Student: The target is an acylphosphatase from Spirochaetota, with this sequence: MKTFHIIAEGRVQRVGFRYFVHNAAKSLQIRGWIRNRLDGAIEIMAQGNDENVEKLIYQIKKGPSLAKVIAVTVNIIDYIEFKDFKIKETE

The starting binder is a nanobody: QVQLVESGGGSVQPGESLRLSCQASGRISSNFILAWYRQAPGKQRELVARINSAMITLYGDSAWGRFTISRDNTRNTVYLQMTSLNVEDTAVYYCNGADRKFFLPGSGEEYWGRGTQVTVSS

Predicted starting complex, target first:
């Protein structure tokens, strides 16, 4: 099982992005977390069925209506166990 | 139906940069996914990076935050900007194309270029 590290850049903070992704992840049975970064990006860890993670990535690219997503970068990293999908504090 | 032609390979010293290009020609659909793979001597071919027409990117372990993939949809060209090169980056780099909906790595119809050699040595 793989873990996906996802960075979304653009106008992605203060637009409801974290709740948007949290709801999508729950419906797609994806574990991990989402947080704002201090550099203005959104950071997501996603673990789940590859097809469902694919769907989440495309939803992140679309974003909520007030967002403007300029770039989405995905990295495959070593397995990290997650039990749920959480909204984490800004770092 | 698709041809992929790489360019930009060569010999460089550690710490230097190279930019690889790949021109895709033929019947290029809106679902066409472009990627770079590499194969070092005695190793299996591995994914370096891939990018779809919506500019969603994915990097494999080998990219190590030093490589950037980009594409020009008007020219059907994909690029790999490699910085801070080291000896372990020595490999044949292959352009890859896939005409499929699923972006994450998986099975499907694929097209391969002939490859371009990148050699990093002092």
């Amino acid at each position: 099982m793989k873990t996906f590290h996802i960075i979304a850049e653009g106008r992605v903070q203060r637009v409801g992005f974290r709740y948007f992704v949290h709801n999508a992840a729950k419906s797609l049975q994806i574990r991990g977390w989402i947080r704002n970064r201090l550099d203005g990006a959104i950071e997501i860890m996603a673990q789940g069925n590859d097809e469902n993670v694919e769907k989440l990535i495309y939803q992140i690219k679309k974003g909520p209506s007030l967002a403007k997503v300029i770039a989405v970068t995905v990295n495959i990293i070593d397995y990290i166990e997650f039990k749920d999908f959480k909204i984490k504090e800004t770092e | 139906q698709v041809q992929l032609v790489e360019s930009g390979g060569g010999s460089v010293q550690p710490g230097e940069s190279l930019r690889l290009s790949c021109q895709a020609s033929g019947r290029i659909s809106s679902n066409f996914i472009l990627a770079w793979y590499r194969q070092a001597p005695g190793k299996q071919r591995e994914l370096v990076a891939r990018i779809n027409s919506a500019m969603i990117t994915l990097y494999g372990d080998s990219a190590w935050g030093r490589f950037t993939i980009s594409r020009d949809n008007t020219r059907n060209t994909v690029y790999l900007q490699m910085t801070s090169l080291n000896v372990e980056d020595t490999a044949v780099y292959y352009c890859n194309g896939a005409d499929r909906k699923f972006f994450l790595p998986g099975s499907g119809e694929e097209y391969w270029g002939r490859g371009t050699q990148v050699t990093v040595s002092s």

Where do they meet?

Tutor: The site combines helical target residues D50, E51, V53, E54, I57, Y58 and K61 with strand residues F4 and V72 to I76. Every structure and binding effect we discuss is computed, not measured. Numbering runs sequentially along each chain, without an antibody scheme.

In the binder's CDR2 loop, T57 and Y59 pair backbones with the target strand, and I56 rests against target I57, Y58, K61 and V72. Binder N52 hydrogen-bonds to target Y58. In CDR3, F102, F103 and L104 gather around target E54.

Student: Round 1 is F103W. What does a larger ring do?

Tutor: Binder F103 starts with a backbone hydrogen bond to target E54. With tryptophan, computed binding goes down. The new ring lies against target F4, E54 and I57, while binder L104 loses its contacts with F4 and E54, hydrogen bond included. The tryptophan seems to displace a useful neighbour.

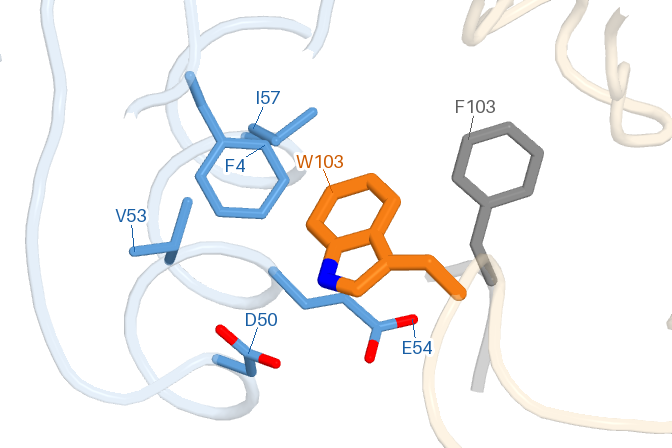
F103W near target F4, E54 and I57, with the old binder laid onto the new pose, the old side chain gray, the new one orange and target residues blue. Only one of the repeated predictions is pictured each time, with dashes for its possible hydrogen bonds; the description keeps to bonds found in a majority of the models.

Student: What about L104H in round 2?

Tutor: The leucine touches target F4, D50, V53 and E54, and its backbone hydrogen-bonds to E54. The modelled interaction gets weaker. Histidine has no reliable placement, but a polar ring plausibly suits the greasy F4 and V53 less well.

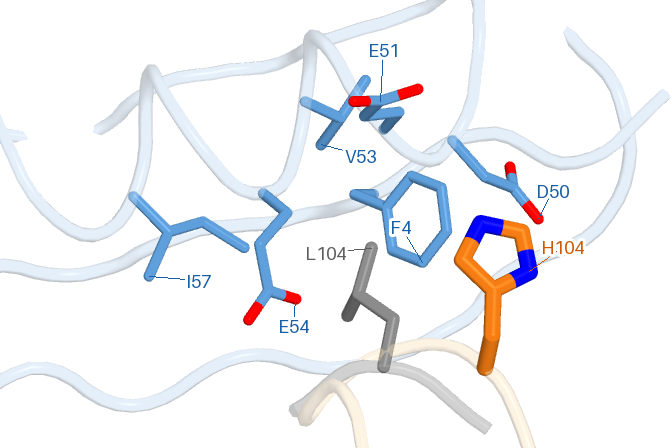
L104H laid onto the earlier pose, near target F4, D50, V53 and E54.

Student: Round 3 moves to CDR2 with T57W.

Tutor: Binder T57 pairs its backbone with target V72 and V74 and also hydrogen-bonds through its side chain to the V72 backbone. Computed binding drops sharply. The variant's pose is uncertain; so bulky a ring may obstruct the close approach that strand pairing needs.

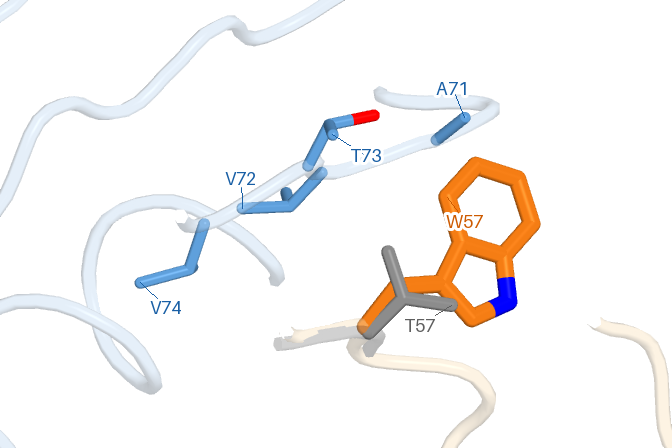
T57W beside target V72, T73 and V74.

Student: How does F103W+L104I fare in round 4?

Tutor: Both original residues hydrogen-bond to target E54 through their backbones, and the leucine also meets F4, D50 and V53. The pair weakens the modelled interaction, leaving no trustworthy pose. Since F103W is unfavorable alone, the isoleucine's own effect is unknown.

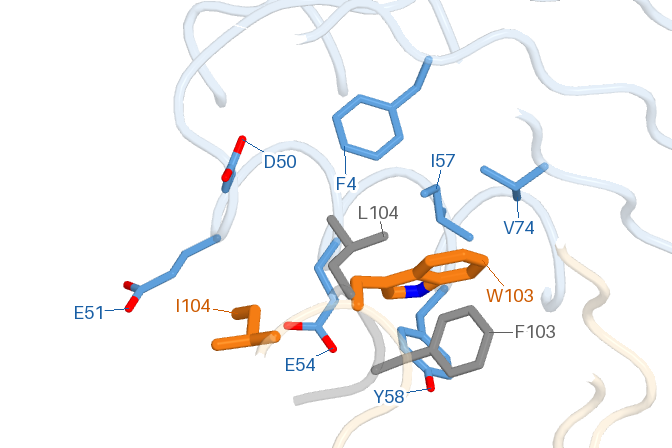
F103W+L104I near target F4, D50, E54 and I57.

Student: And F103D in round 5?

Tutor: This again replaces the phenylalanine whose backbone bonds to target E54. Computed binding goes down a long way. The new contacts are unresolved, though repulsion is a reasonable guess, with aspartate brought toward the target's acidic D50, E51 and E54.

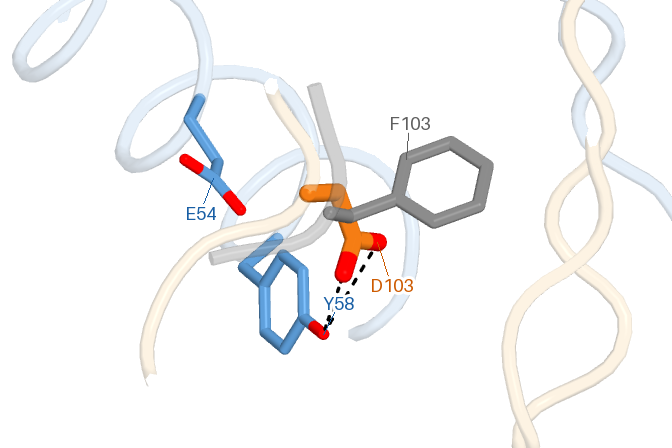
F103D with target E54 and Y58.

Student: Round 6 is A54E, on the binder's CDR2.

Tutor: The alanine makes a backbone hydrogen bond to target K61. Computed binding goes up, and A54E is carried forward in the best design so far. The glutamate only grazes target Y58 and K61, and that hydrogen bond is no longer seen. Attraction to the positive lysine could help, but the contacts alone don't explain the gain. Both chains now have an E54.

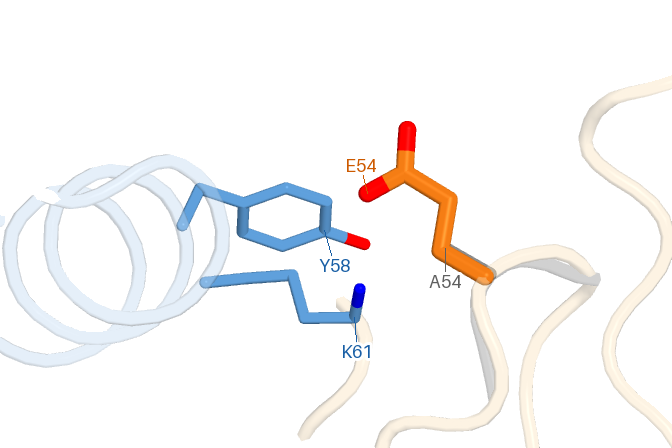
A54E with target Y58 and K61.

Student: What happens with F102G+F103L in round 7?

Tutor: At this stage binder F102 leans on target E54, while F103 bonds to it through the backbone and touches target Y58. Computed binding is about the same, so neither substitution is kept. G102 brushes target E54 and Y58, L103 retains the hydrogen bond, and binder Y59 gains a backbone bond with target I76. The rings appear dispensable in this combination, perhaps because the extra pairing compensates.

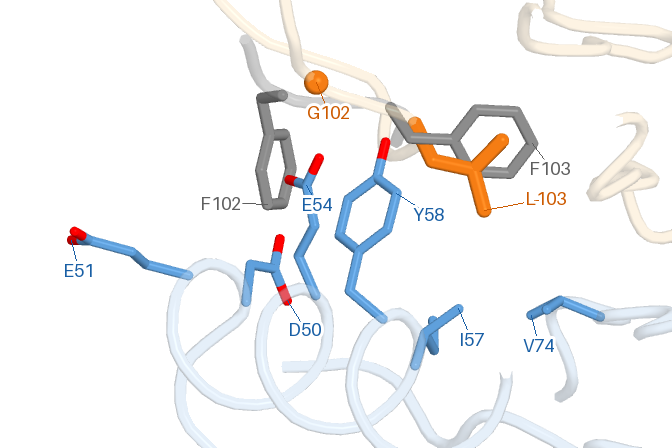
F102G+F103L near target E51, E54 and Y58.

Student: Round 8 puts E54T+F103Y into the binder.

Tutor: Binder E54 lightly contacts target Y58 and K61, and F103 engages target E54 and Y58. The modelled interaction becomes much weaker, and no dependable pose emerges. Removing the charge, adding a ring hydroxyl, or both could be responsible.

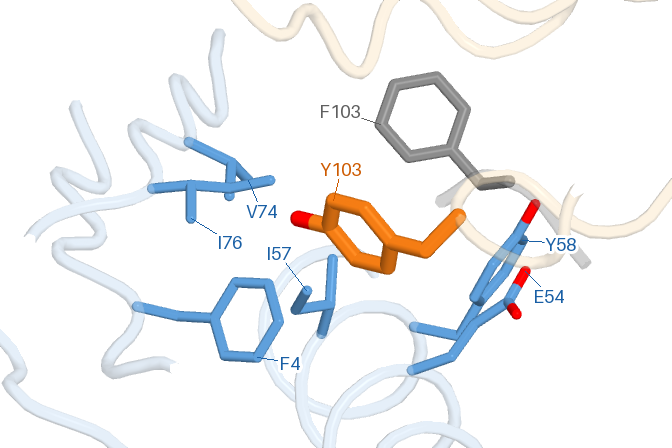
F103Y laid onto the earlier pose, near target F4, E54, I57 and Y58.

Student: And binder E54V+L58R in round 9?

Tutor: Besides the glutamate near target Y58 and K61, this replaces a CDR2 leucine lying on target V74 and I76. There is a large fall in computed binding. The pose is unclear. Arginine's charge probably suits that hydrophobic patch poorly, but its effect can't be separated from the valine's.

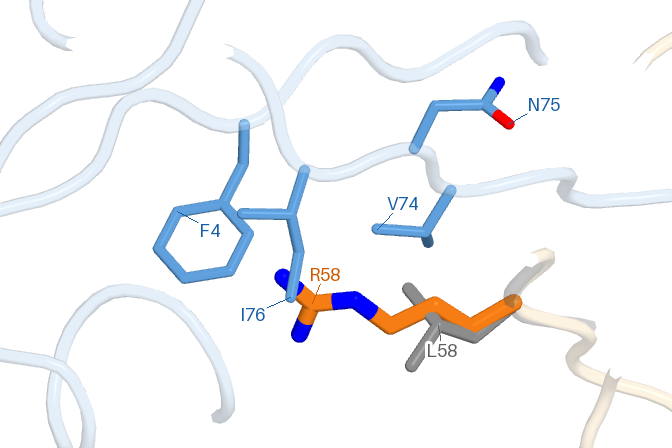
L58R laid onto the earlier pose, near target V74, N75 and I76.

Student: Round 10 is S107D, further along CDR3.

Tutor: Binder S107 has no lasting contact with the target. The modelled interaction is essentially unchanged, and serine stays. Aspartate finds no steady partner either, which suggests that a negative charge is tolerated away from the interface.

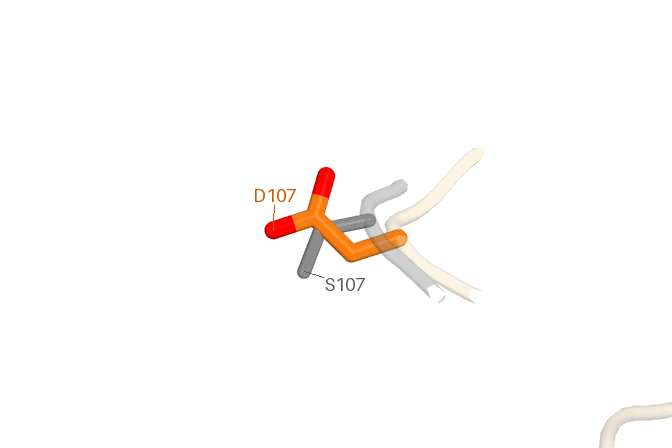
S107D, with no target residue close enough to draw.

Student: What does T57G+L58G do in round 11?

Tutor: The threonine pairs with the backbone of target V72 and V74, and the leucine covers V74 and I76. Computed binding falls steeply. The variant can't be placed with confidence. Glycines can still form backbone bonds, but they remove side-chain packing and probably make the strand too flexible.

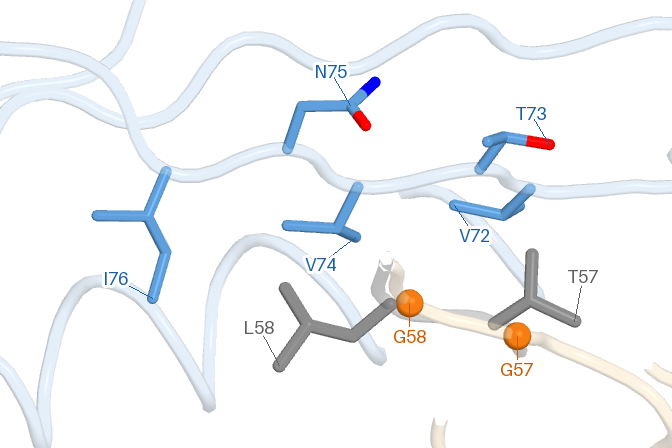
T57G+L58G laid onto the earlier pose, along target V72 to I76.

Student: Round 12 is L58S alone.

Tutor: Only the leucine over target V74 and I76 changes, and the modelled interaction gets far weaker. No reliable pose is available, but this substitution isolates the position. Small, polar serine presumably can't replace leucine's hydrophobic cover.

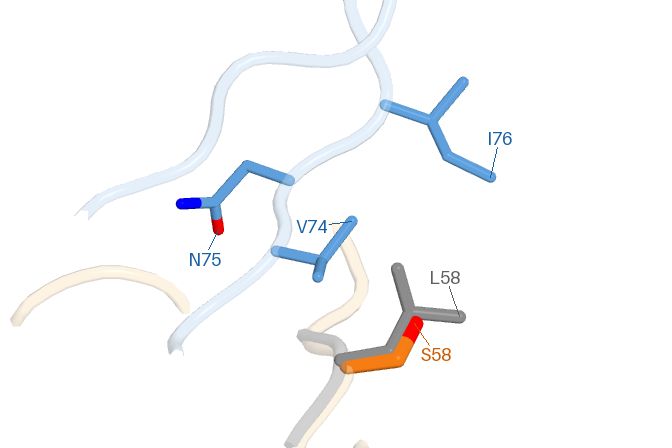
L58S laid onto the earlier pose, beside target V74, N75 and I76.

Student: How about T57V+P105S in round 13?

Tutor: Binder T57 pairs with target V72 and V74, while P105 in CDR3 just reaches target I76. The modelled interaction gets stronger, so both substitutions join A54E in the best design so far. V57 preserves the backbone bonds, and S105 lightly touches target D50 and E54. Valine has threonine's branched shape and favors strands, while serine may let CDR3 relax. Either could account for the gain.

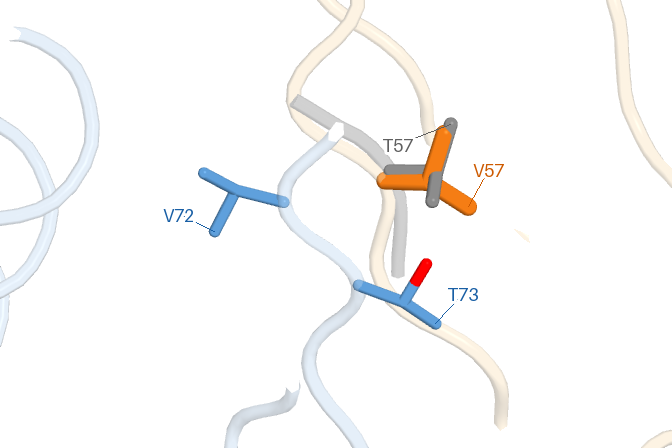
T57V beside target V72 and T73.

Student: Round 14 takes F102G by itself.

Tutor: The ring now rests on target E51 and E54. Without it, computed binding holds roughly level, and F102 is retained. Glycine makes only slight contact with target E54, and binder L104 loses its contact with target V53. Apparently a phenyl ring against those acidic residues adds little.

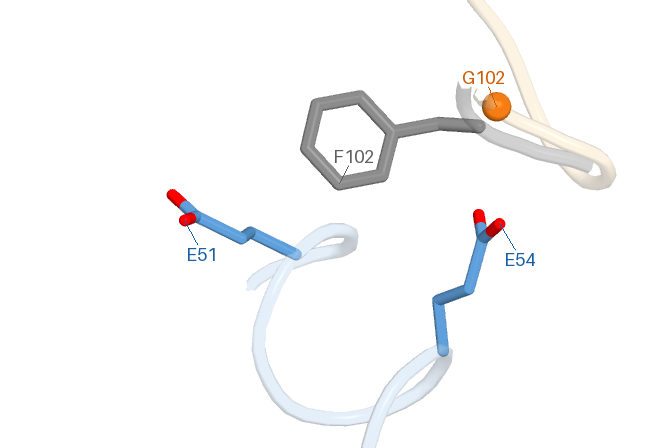
F102G with target E51 and E54.

Student: What follows from L58E+F103W in round 15?

Tutor: Binder L58 lies across target V74, N75 and I76, and F103 has its backbone bond to target E54. Computed binding goes down heavily. E58 keeps only the V74 contact, and W103 hardly reaches target E54. Elsewhere, binder Y59 loses its backbone bond to target V74, binder W64 leaves target N75, and binder L104 leaves target I57. A charge on the hydrophobic patch may unsettle the strand pairing, though the tryptophan could share the blame.

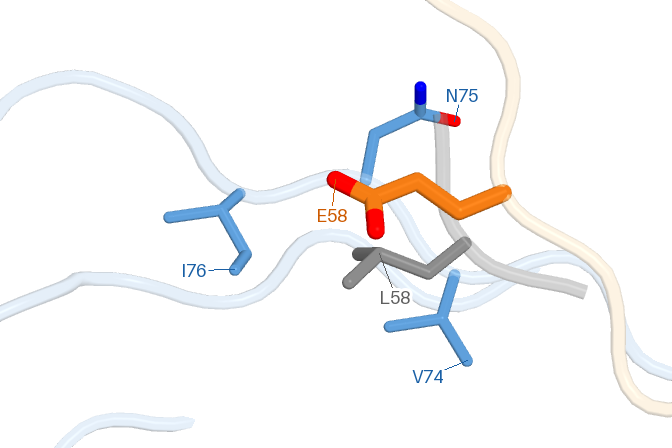
L58E beside target V74, N75 and I76.

Student: Round 16 is Y59Q, in CDR2.

Tutor: The tyrosine sits against target T73 and pairs with the backbone of V74. Computed binding rises, and Y59Q enters the best design so far. Glutamine keeps both contacts and adds a hydrogen bond to target N75, while binder V57 gains contact with T73. A flexible amide seems well matched to these polar strand residues.

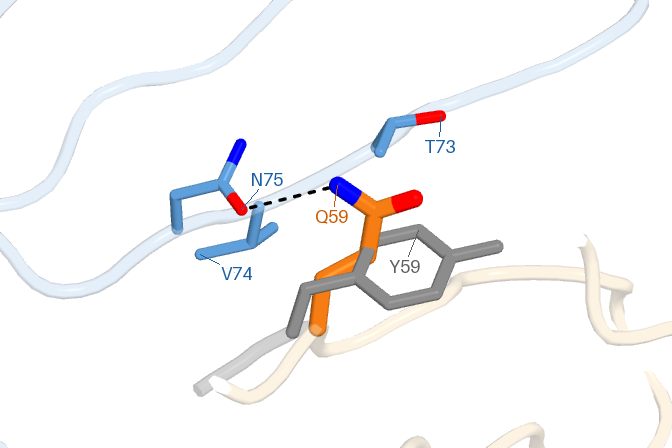
Y59Q with target T73, V74 and N75.

Student: And F103L by itself in round 17?

Tutor: Binder F103 still makes its backbone bond to target E54. With leucine the modelled interaction is much weaker, so phenylalanine stays. There is no dependable pose to explain why. The same substitution is tolerated alongside F102G in round 7, on an earlier design, so its effect probably depends on the surrounding sequence.

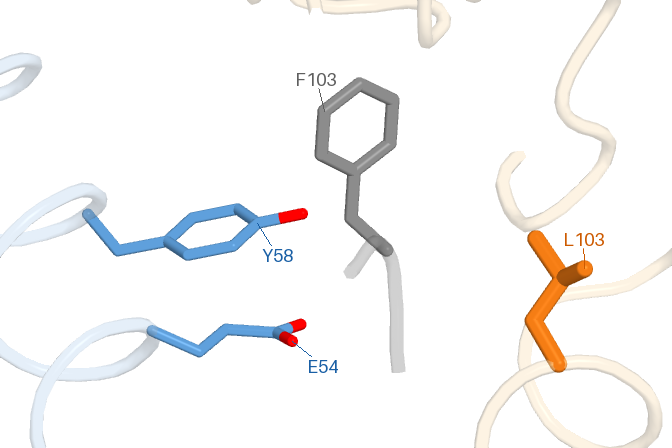
F103L laid onto the earlier pose, near target E54 and Y58.

Student: Which design comes out best overall?

Tutor: The one carrying A54E+T57V+Y59Q+P105S: QVQLVESGGGSVQPGESLRLSCQASGRISSNFILAWYRQAPGKQRELVARINSEMIVLQGDSAWGRFTISRDNTRNTVYLQMTSLNVEDTAVYYCNGADRKFFLSGSGEEYWGRGTQVTVSS

Its computed binding is far stronger than the starting design's, and its interface is predicted with moderate confidence.

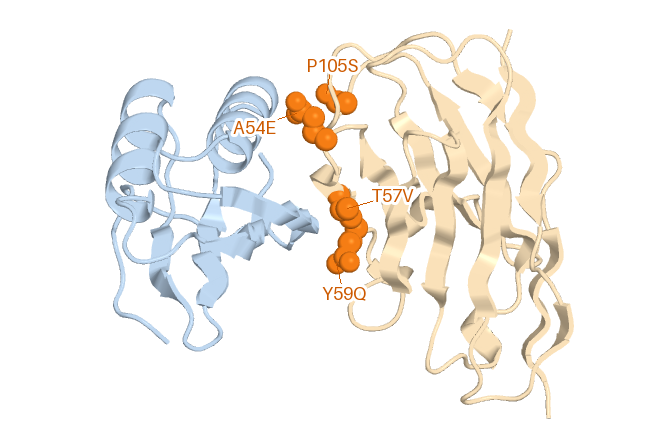
The whole final complex, with the target pale blue, the binder pale orange and side chains that differ from the start as orange spheres.

Student: What does this target want from a binder?

Tutor: The predictions favor a CDR2 that pairs backbones with target V72 and V74. That goes with a compact, branched residue at binder position 57, leucine at 58 over target V74 and I76, and glutamine at 59 reaching target N75. Glutamate is favored at binder position 54, near target Y58 and K61. Binder N52 and I56 keep their contacts, though no substitution tests them.

In CDR3, the predictions favor F103 and L104, whose backbones bond to target E54 while the leucine lies against target F4 and I57. Binder position 102 tolerates glycine and 107 tolerates aspartate; serine at 105 is supported only together with V57.

On the binder, they argue against tryptophan at 57, histidine at 104, and tryptophan, aspartate or a lone change to leucine at 103. Small or charged residues at 58 also look unfavorable, although only serine is tested alone.